Reshaping a minibinder against a bacterial DUF7668 protein

The surface this binder covers runs across the strands of a bacterial DUF7668 domain-containing protein and onto neighbouring helices and loops. Much of it is hydrophobic, with charged and polar groups scattered among the aromatic and aliphatic side chains.

The target sequence: MEGVLEVSNETAAQIKGYIADYGCTLIELPPESWDTSVCIFMKSYWSVMIDLWTKEEGPSDLVLSAHVFEVENGYSIKIELVYVP

The starting design, a helical minibinder of 84 residues: SPPPDADFTPEEQEEMAEEFEEMYKEAAKNGAGKTLREALGKAPPELQKLINEVLNYIIKLADEDGTGTTTTARRRRRRRRRRA

Structure prediction before any mutation:
Amino acid sequence: MEGVLEVSNETAAQIKGYIADYGCTLIELPPESWDTSVCIFMKSYWSVMIDLWTKEEGPSDLVLSAHVFEVENGYSIKIELVYVP
Amino acid sequence: SPPPDADFTPEEQEEMAEEFEEMYKEAAKNGAGKTLREALGKAPPELQKLINEVLNYIIKLADEDGTGTTTTARRRRRRRRRRA
Repeated sequence: MEGVLEVSNETAAQIKGYIADYGCTLIELPPESWDTSVCIFMKSYWSVMIDLWTKEEGPSDLVLSAHVFEVENGYSIKIELVYVP
Repeated sequence: SPPPDADFTPEEQEEMAEEFEEMYKEAAKNGAGKTLREALGKAPPELQKLINEVLNYIIKLADEDGTGTTTTARRRRRRRRRRA
């Protein structure tokens, strides 16, 4: 994945485990997710909080948190965690 | 810093979740947060594409070992704020 910072095994395991414990099947995000998900400018980067959707419930309580950085010729993004706020 | 690749322990991840929640509440009170549609409507297309690639990665990650490994869903105890 270009622009996506490397995801460590620990972060991947946290995300996988959290979603498994929640007990759902994630689906592609519908256009509505763009209207509910938020972006917060943190001076030197953006904090992005994306509402995830599931086959079972539609919109879920799960949120993907990531940070977006401007770099010389574009953007990079670091995946931080998945959690329920 | 010497360990640039260090990730957070599970306990640190829980602390991060609480910190993110507090930052979100603060931004919502001050009107600083924007929906992704509002922000991305002004953002370059490559950022929008990048976010979609991340989402596809998360979906695949959750599905990698889906056969027989899913834990029974738990009831959500409470809802905090929906959004700013």

Every effect here comes from comparing predicted complexes, so structures and outcomes alike are computed, not measured. Each mutant adds its swaps to the running best, initially the starting design.

Binder N52, in helix 3, grazes target W34, while loop residue R80 has no stable partner. Would the N52L, R80D mutant bind less well than the running best? No, it is predicted to bind about as well, and neither swap is kept. L52 settles against target W34 and D80 stays free, so the added hydrophobic contact brings no evident benefit.

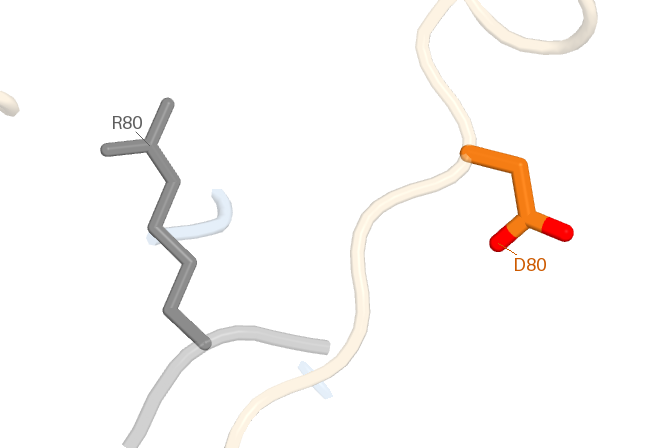
R80D, with the old side chain gray and the new one orange; target residues, blue in other close-ups, are too distant to draw. Throughout, dashed lines are the polar contacts of just the one model drawn; the text goes by what most predictions agree on, which may be fewer bonds.

Binder loop residue D7 brushes target E10. Is D7N, together with R80W, good or bad for binding? Neither, by prediction, so the starting design stays. N7 has no lasting contact, and W80 only skims target D61 and P85, probably burying too little to matter.

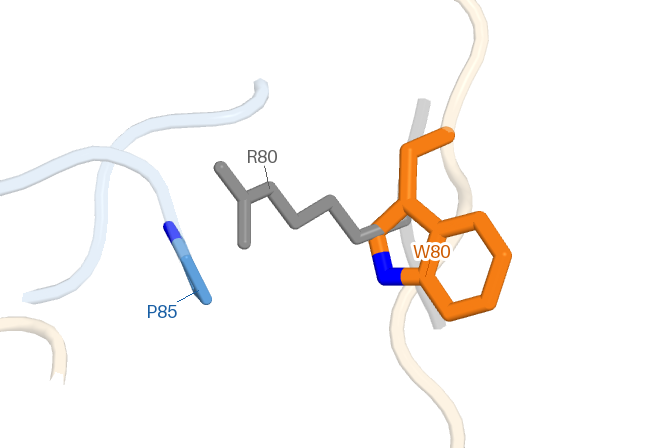
R80W, shown with target P85.

Binder F20, in helix 1, lies against target S65, H67, E80, L81 and Y83. In helix 3, V54 meets target V4, I77 and I79, and I58 meets target I15, L64 and I79. Would F20E, V54G and I58V make a poorer binder? No, a better one in the prediction, and all three carry forward. E20 hydrogen-bonds to target H67, G54 hardly reaches its old neighbours, and V58 keeps target L64 and I79. Binder E21 also gains a hydrogen bond to target Y83. Smaller side chains may let the helices seat differently, but no single swap can take the credit.

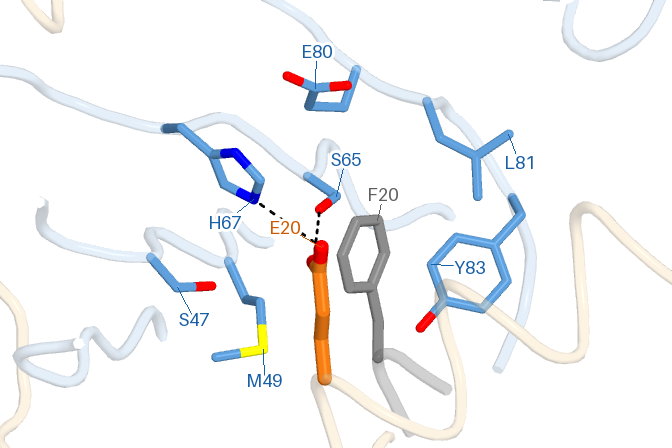
F20E among target residues including S65, H67, L81 and Y83.

Binder Y24, in helix 1, rests on target V38, and loop residue A32 has no regular partner. Is the Y24A, A32L mutant likely to gain or lose affinity? It is predicted to lose affinity and is set aside. A24 touches target V38 and I40, while L32 finds nothing to hold. Losing a broad ring over this hydrophobic patch is a plausible cause.

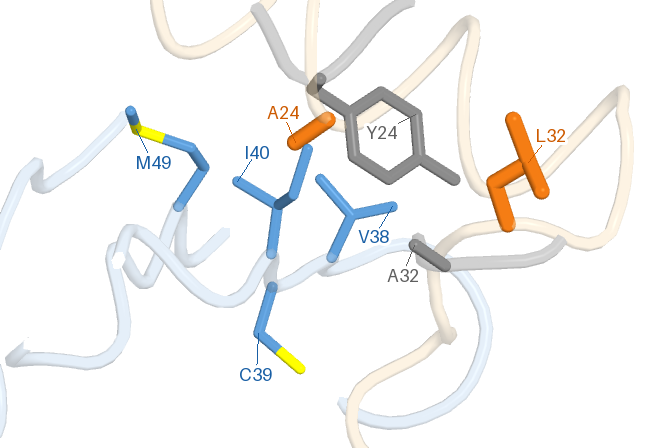
Y24A and A32L with target V38, C39, I40 and M49.

In the binder's loops, G33 grazes target C39 and T67 is unengaged. Would the G33L, T67N mutant bind less well? No, it is predicted to bind better and becomes the running best. L33 lies on target V38 and I40, while N67 stays free. Leucine probably covers hydrophobic strand surface that glycine cannot, though the swaps are not tested separately.

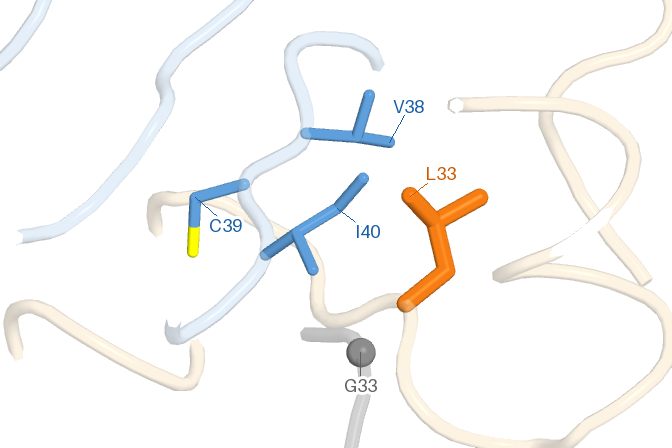
G33L beside target V38, C39 and I40.

Binder E20 now sits against target M49, S65 and Y83, hydrogen-bonding to the serine, and loop residue T70 has no stable contact. Good or bad for binding: E20L with T70S? Good, in the model, and both are kept. L20 nestles against target L81 and Y83, and S70 remains free. These largely nonpolar neighbours may suit leucine better than a charged group, which is costly to take out of water.

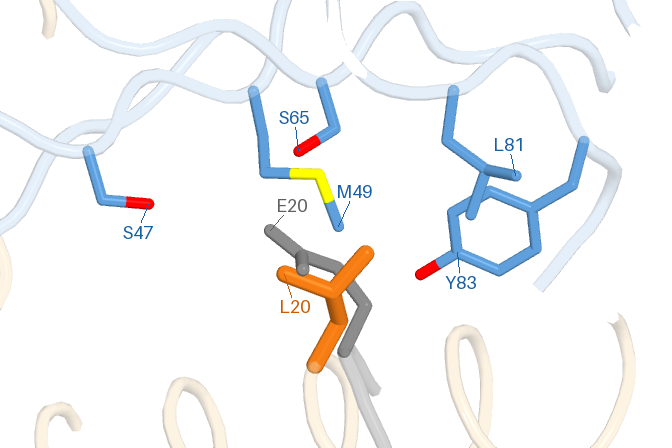
E20L with target S47, M49, S65, L81 and Y83.

In binder helix 1, M16 touches target L81, and E21 meets target Y83 and P85, hydrogen-bonding to the tyrosine. R77, in helix 4, skims target D61, V84 and P85. Would M16S, E21Q and R77F make a poorer binder? Yes, by prediction, so they are dropped. S16 loses its contact, Q21 keeps its neighbours without the hydrogen bond, and F77 only brushes target D21 and Y22. A looser hold by helix 1 is a likely explanation.

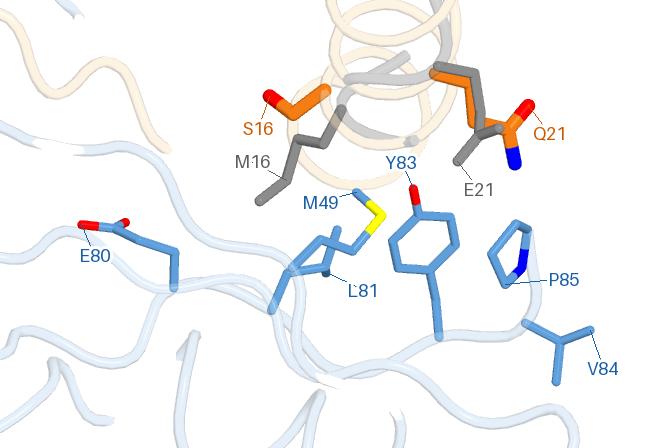
E21Q and M16S with target residues including L81, Y83 and P85.

Binder A39, in helix 2, grazes target C39, V58 fits against target L64 and I79, and loop residue R79 is free. Should A39I, V58Y and R79N raise or lower affinity? Predicted affinity falls sharply, and the mutant is discarded. No reliable bound arrangement emerges, so there are no new contacts to interpret. Tyrosine may be too bulky for a site that accepts valine or isoleucine.

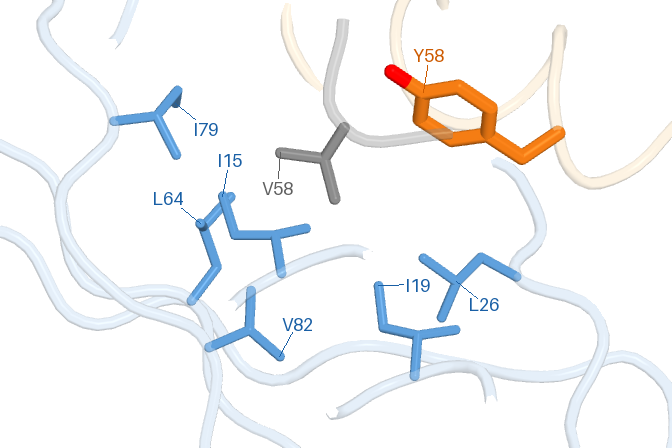
V58Y laid onto the earlier design's pose, with target residues including I15, L64 and I79.

Binder L33 covers target V38 and I40, and A62, in helix 3, touches target I19. Would the L33F, A62N mutant bind less well? Yes, far less well in the prediction, and the running best stands. Both new residues keep the same partners, so those contacts do not explain the drop. A crowding ring or a polar amide against isoleucine could contribute, as could binder Y24 losing a hydrogen bond to the backbone of target V48.

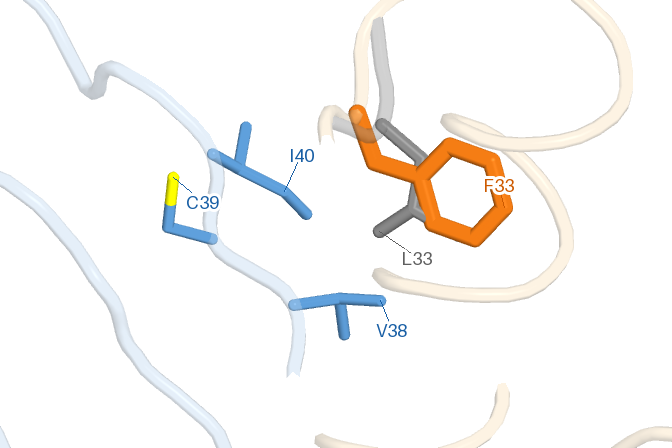
L33F beside target V38, C39 and I40.

Binder loop residue D5 brushes target E10, while L50, in helix 3, lies against target G3, Y75, S76 and I77. Are D5P and L50P good or bad for binding? Very bad, as computed, and neither is kept. The binder shifts, leaving P5 free and P50 on target V68 and Y75. Proline lacks the backbone hydrogen that a helix uses for bonding, so it probably distorts helix 3.

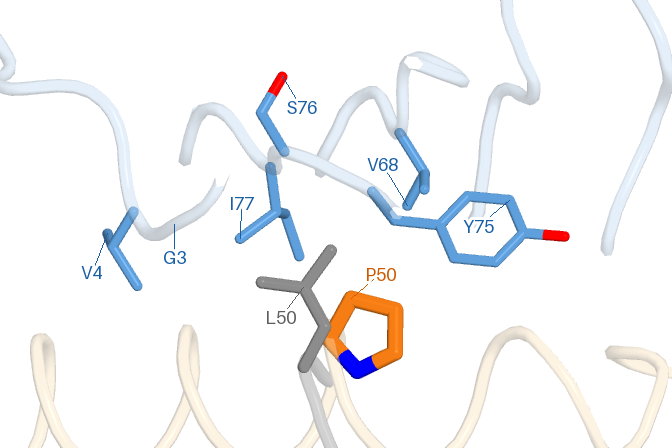
L50P with target residues including G3, V68, Y75 and I77.

Binder loop residue K34 pairs backbone to backbone with target C39. L36, in helix 2, does likewise with target S37 and tucks against target W34, C39 and V48. Suppose K34L and L36D are present: is this a poorer binder? Yes, a much poorer one by prediction, and it is dropped. The binder moves, L34 loses contact, and D36 only grazes target C39 and F41. A charge probably fits badly in leucine's hydrophobic seat.

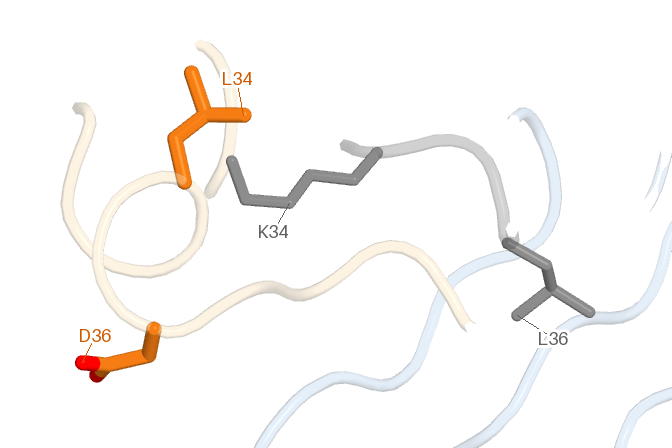
L36D and K34L, with no target residue near enough to draw.

Binder A32 skims target C39 and I40, L36 occupies that same seat, and E53, in helix 3, brushes target V4. Is the A32V, L36R, E53S mutant likely to gain or lose affinity? A large loss is predicted, so the running best stays. In a shifted complex, V32 is free, R36 makes a backbone hydrogen bond with target F41, and S53 skims target M1, E2 and V4. Both charges at binder position 36 accompany displacement, suggesting that the site needs a nonpolar residue.

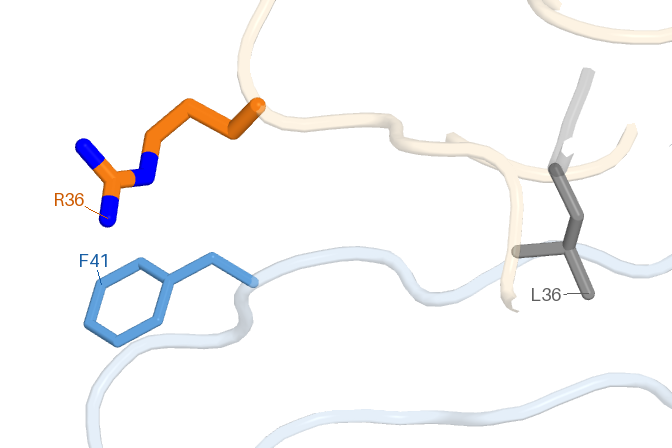
L36R, shown with target F41.

In binder helix 3, I59 rests on target L26 and K60 has no regular partner. Would the I59R, K60R mutant bind less well? No, it is expected to bind better, and both swaps carry forward. R59 lies along target L26 and I27 and hydrogen-bonds to the backbone of the leucine, while R60 stays free. Arginine's long stem may preserve the packing while its tip adds a polar anchor.

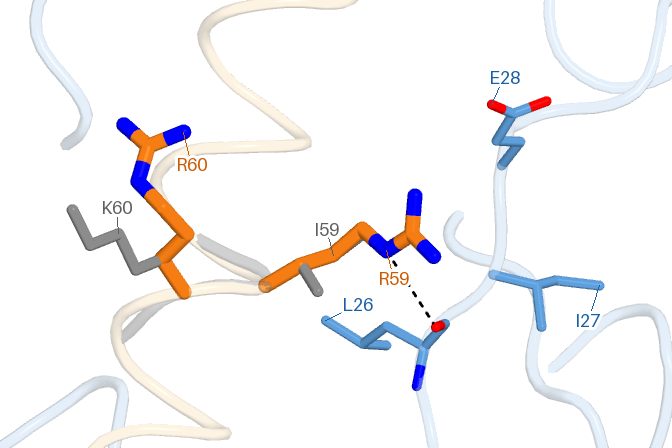
I59R and K60R with target L26, I27 and E28.

Binder A32 still skims target C39 and I40, L50 sits on the patch around target Y75, and N52 now leans on target W34. Good or bad for binding: A32L, L50P and N52L? Very bad in the model, and none is retained. The binder shifts, with L32 free, P50 touching only target Y75, and L52 on target L29 and W34. Since N52L appears in an earlier neutral mutant, proline is the stronger suspect, though A32L may contribute.

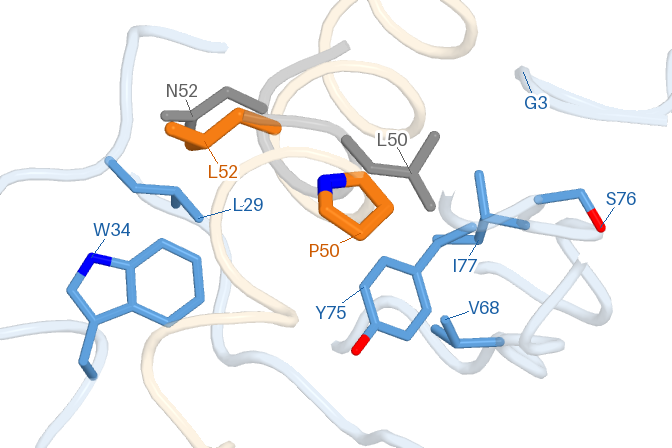
L50P and N52L with target residues including L29, W34 and Y75.

Binder L20 now contacts target M49 and Y83, and L55, in helix 3, contacts target E28 and L29. Would L20E with L55V make a poorer binder? Yes, predicted binding is far poorer, and the pair is dropped. The complex rearranges: E20 touches target M42 and hydrogen-bonds to target Y45 and H67, while V55 meets target L29 and I50. New hydrogen bonds apparently fail to replace the lost packing. An earlier running best carries E20, however, so glutamate alone may not explain a drop this large.

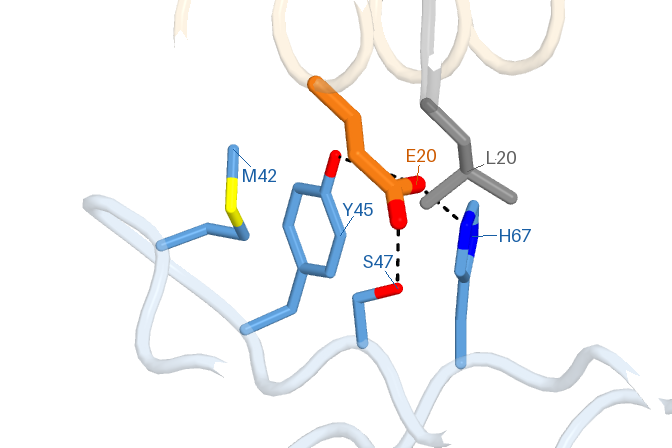
L20E with target M42, Y45, S47 and H67.

Binder loop residue F8 lies on target E10 and Q14, and K34 bonds to the backbone of target C39. Should F8L with K34M raise or lower affinity? Predicted affinity falls, and neither is kept. M34 retains the backbone bond and adds target W46, but L8 merely grazes target E10, and binder Q13 loses its hydrogen bond to target Q14. Weaker coverage of that target helix seems the likelier cause.

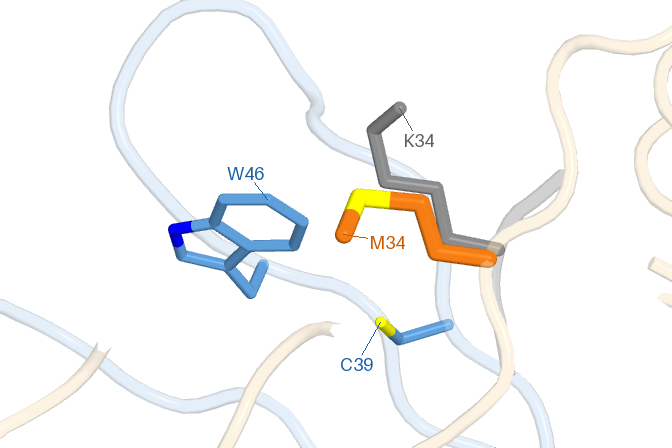
K34M beside target C39 and W46.

Binder Q13, in helix 1, hydrogen-bonds to target Q14, and L50 meets target G3, Y75, S76 and I77. Would the Q13N, L50P mutant bind less well? Yes, far less well by prediction, and it is discarded. The binder shifts, bringing N13 to target Y45 and P50 to target V68 and Y75. Every mutant containing L50P moves and fares much worse, which points to a disrupted helix.

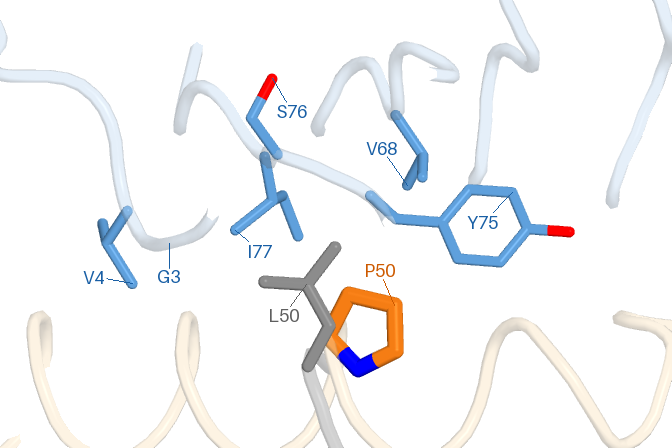
L50P with target G3, V4, V68, Y75, S76 and I77.

The overall best is the mutant that adds I59R and K60R, and it is predicted to bind far better than the starting design. Its net swaps are F20L, G33L, V54G, I58V, I59R, K60R, T67N and T70S.

Its sequence: SPPPDADFTPEEQEEMAEELEEMYKEAAKNGALKTLREALGKAPPELQKLINEGLNYVRRLADEDGNGTSTTARRRRRRRRRRA

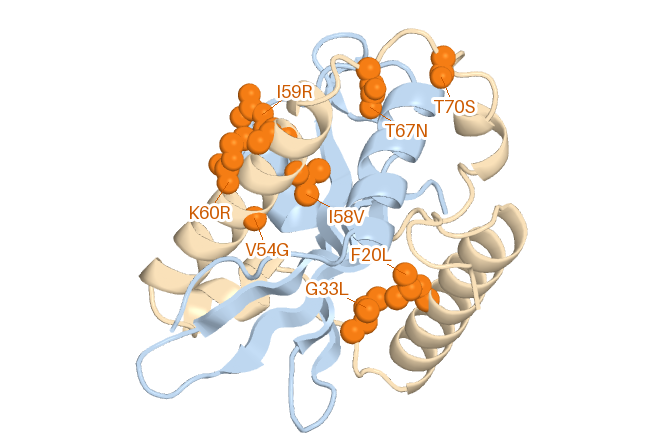
The final complex, with the target pale blue, the binder pale orange and side chains that differ from the start as orange spheres.

The predictions favor a binder that covers the target's strands with well-sized hydrophobic side chains: leucine at 20 against target M49 and Y83, tyrosine at 24 and leucine at 33 over target V38 and I40, and leucine at 36 beside target W34 and V48. They also favor an unbroken helix 3, with leucine at 50 near target Y75 and a compact residue at 58 against target L64 and I79. Around this core, the preferred design keeps binder F8 and Q13 on target Q14, M16 on target L81, and hydrogen bonds from E21 to target Y83, from R59 to the backbone of target L26, and from the backbone of K34 to target C39.

Because the swaps come in groups, individual preferences remain inferences. The predictions argue most consistently against proline at binder position 50 and charge at 36, and more tentatively against large rings at 33 or 58, asparagine at 62, and trading leucine at 20 for glutamate.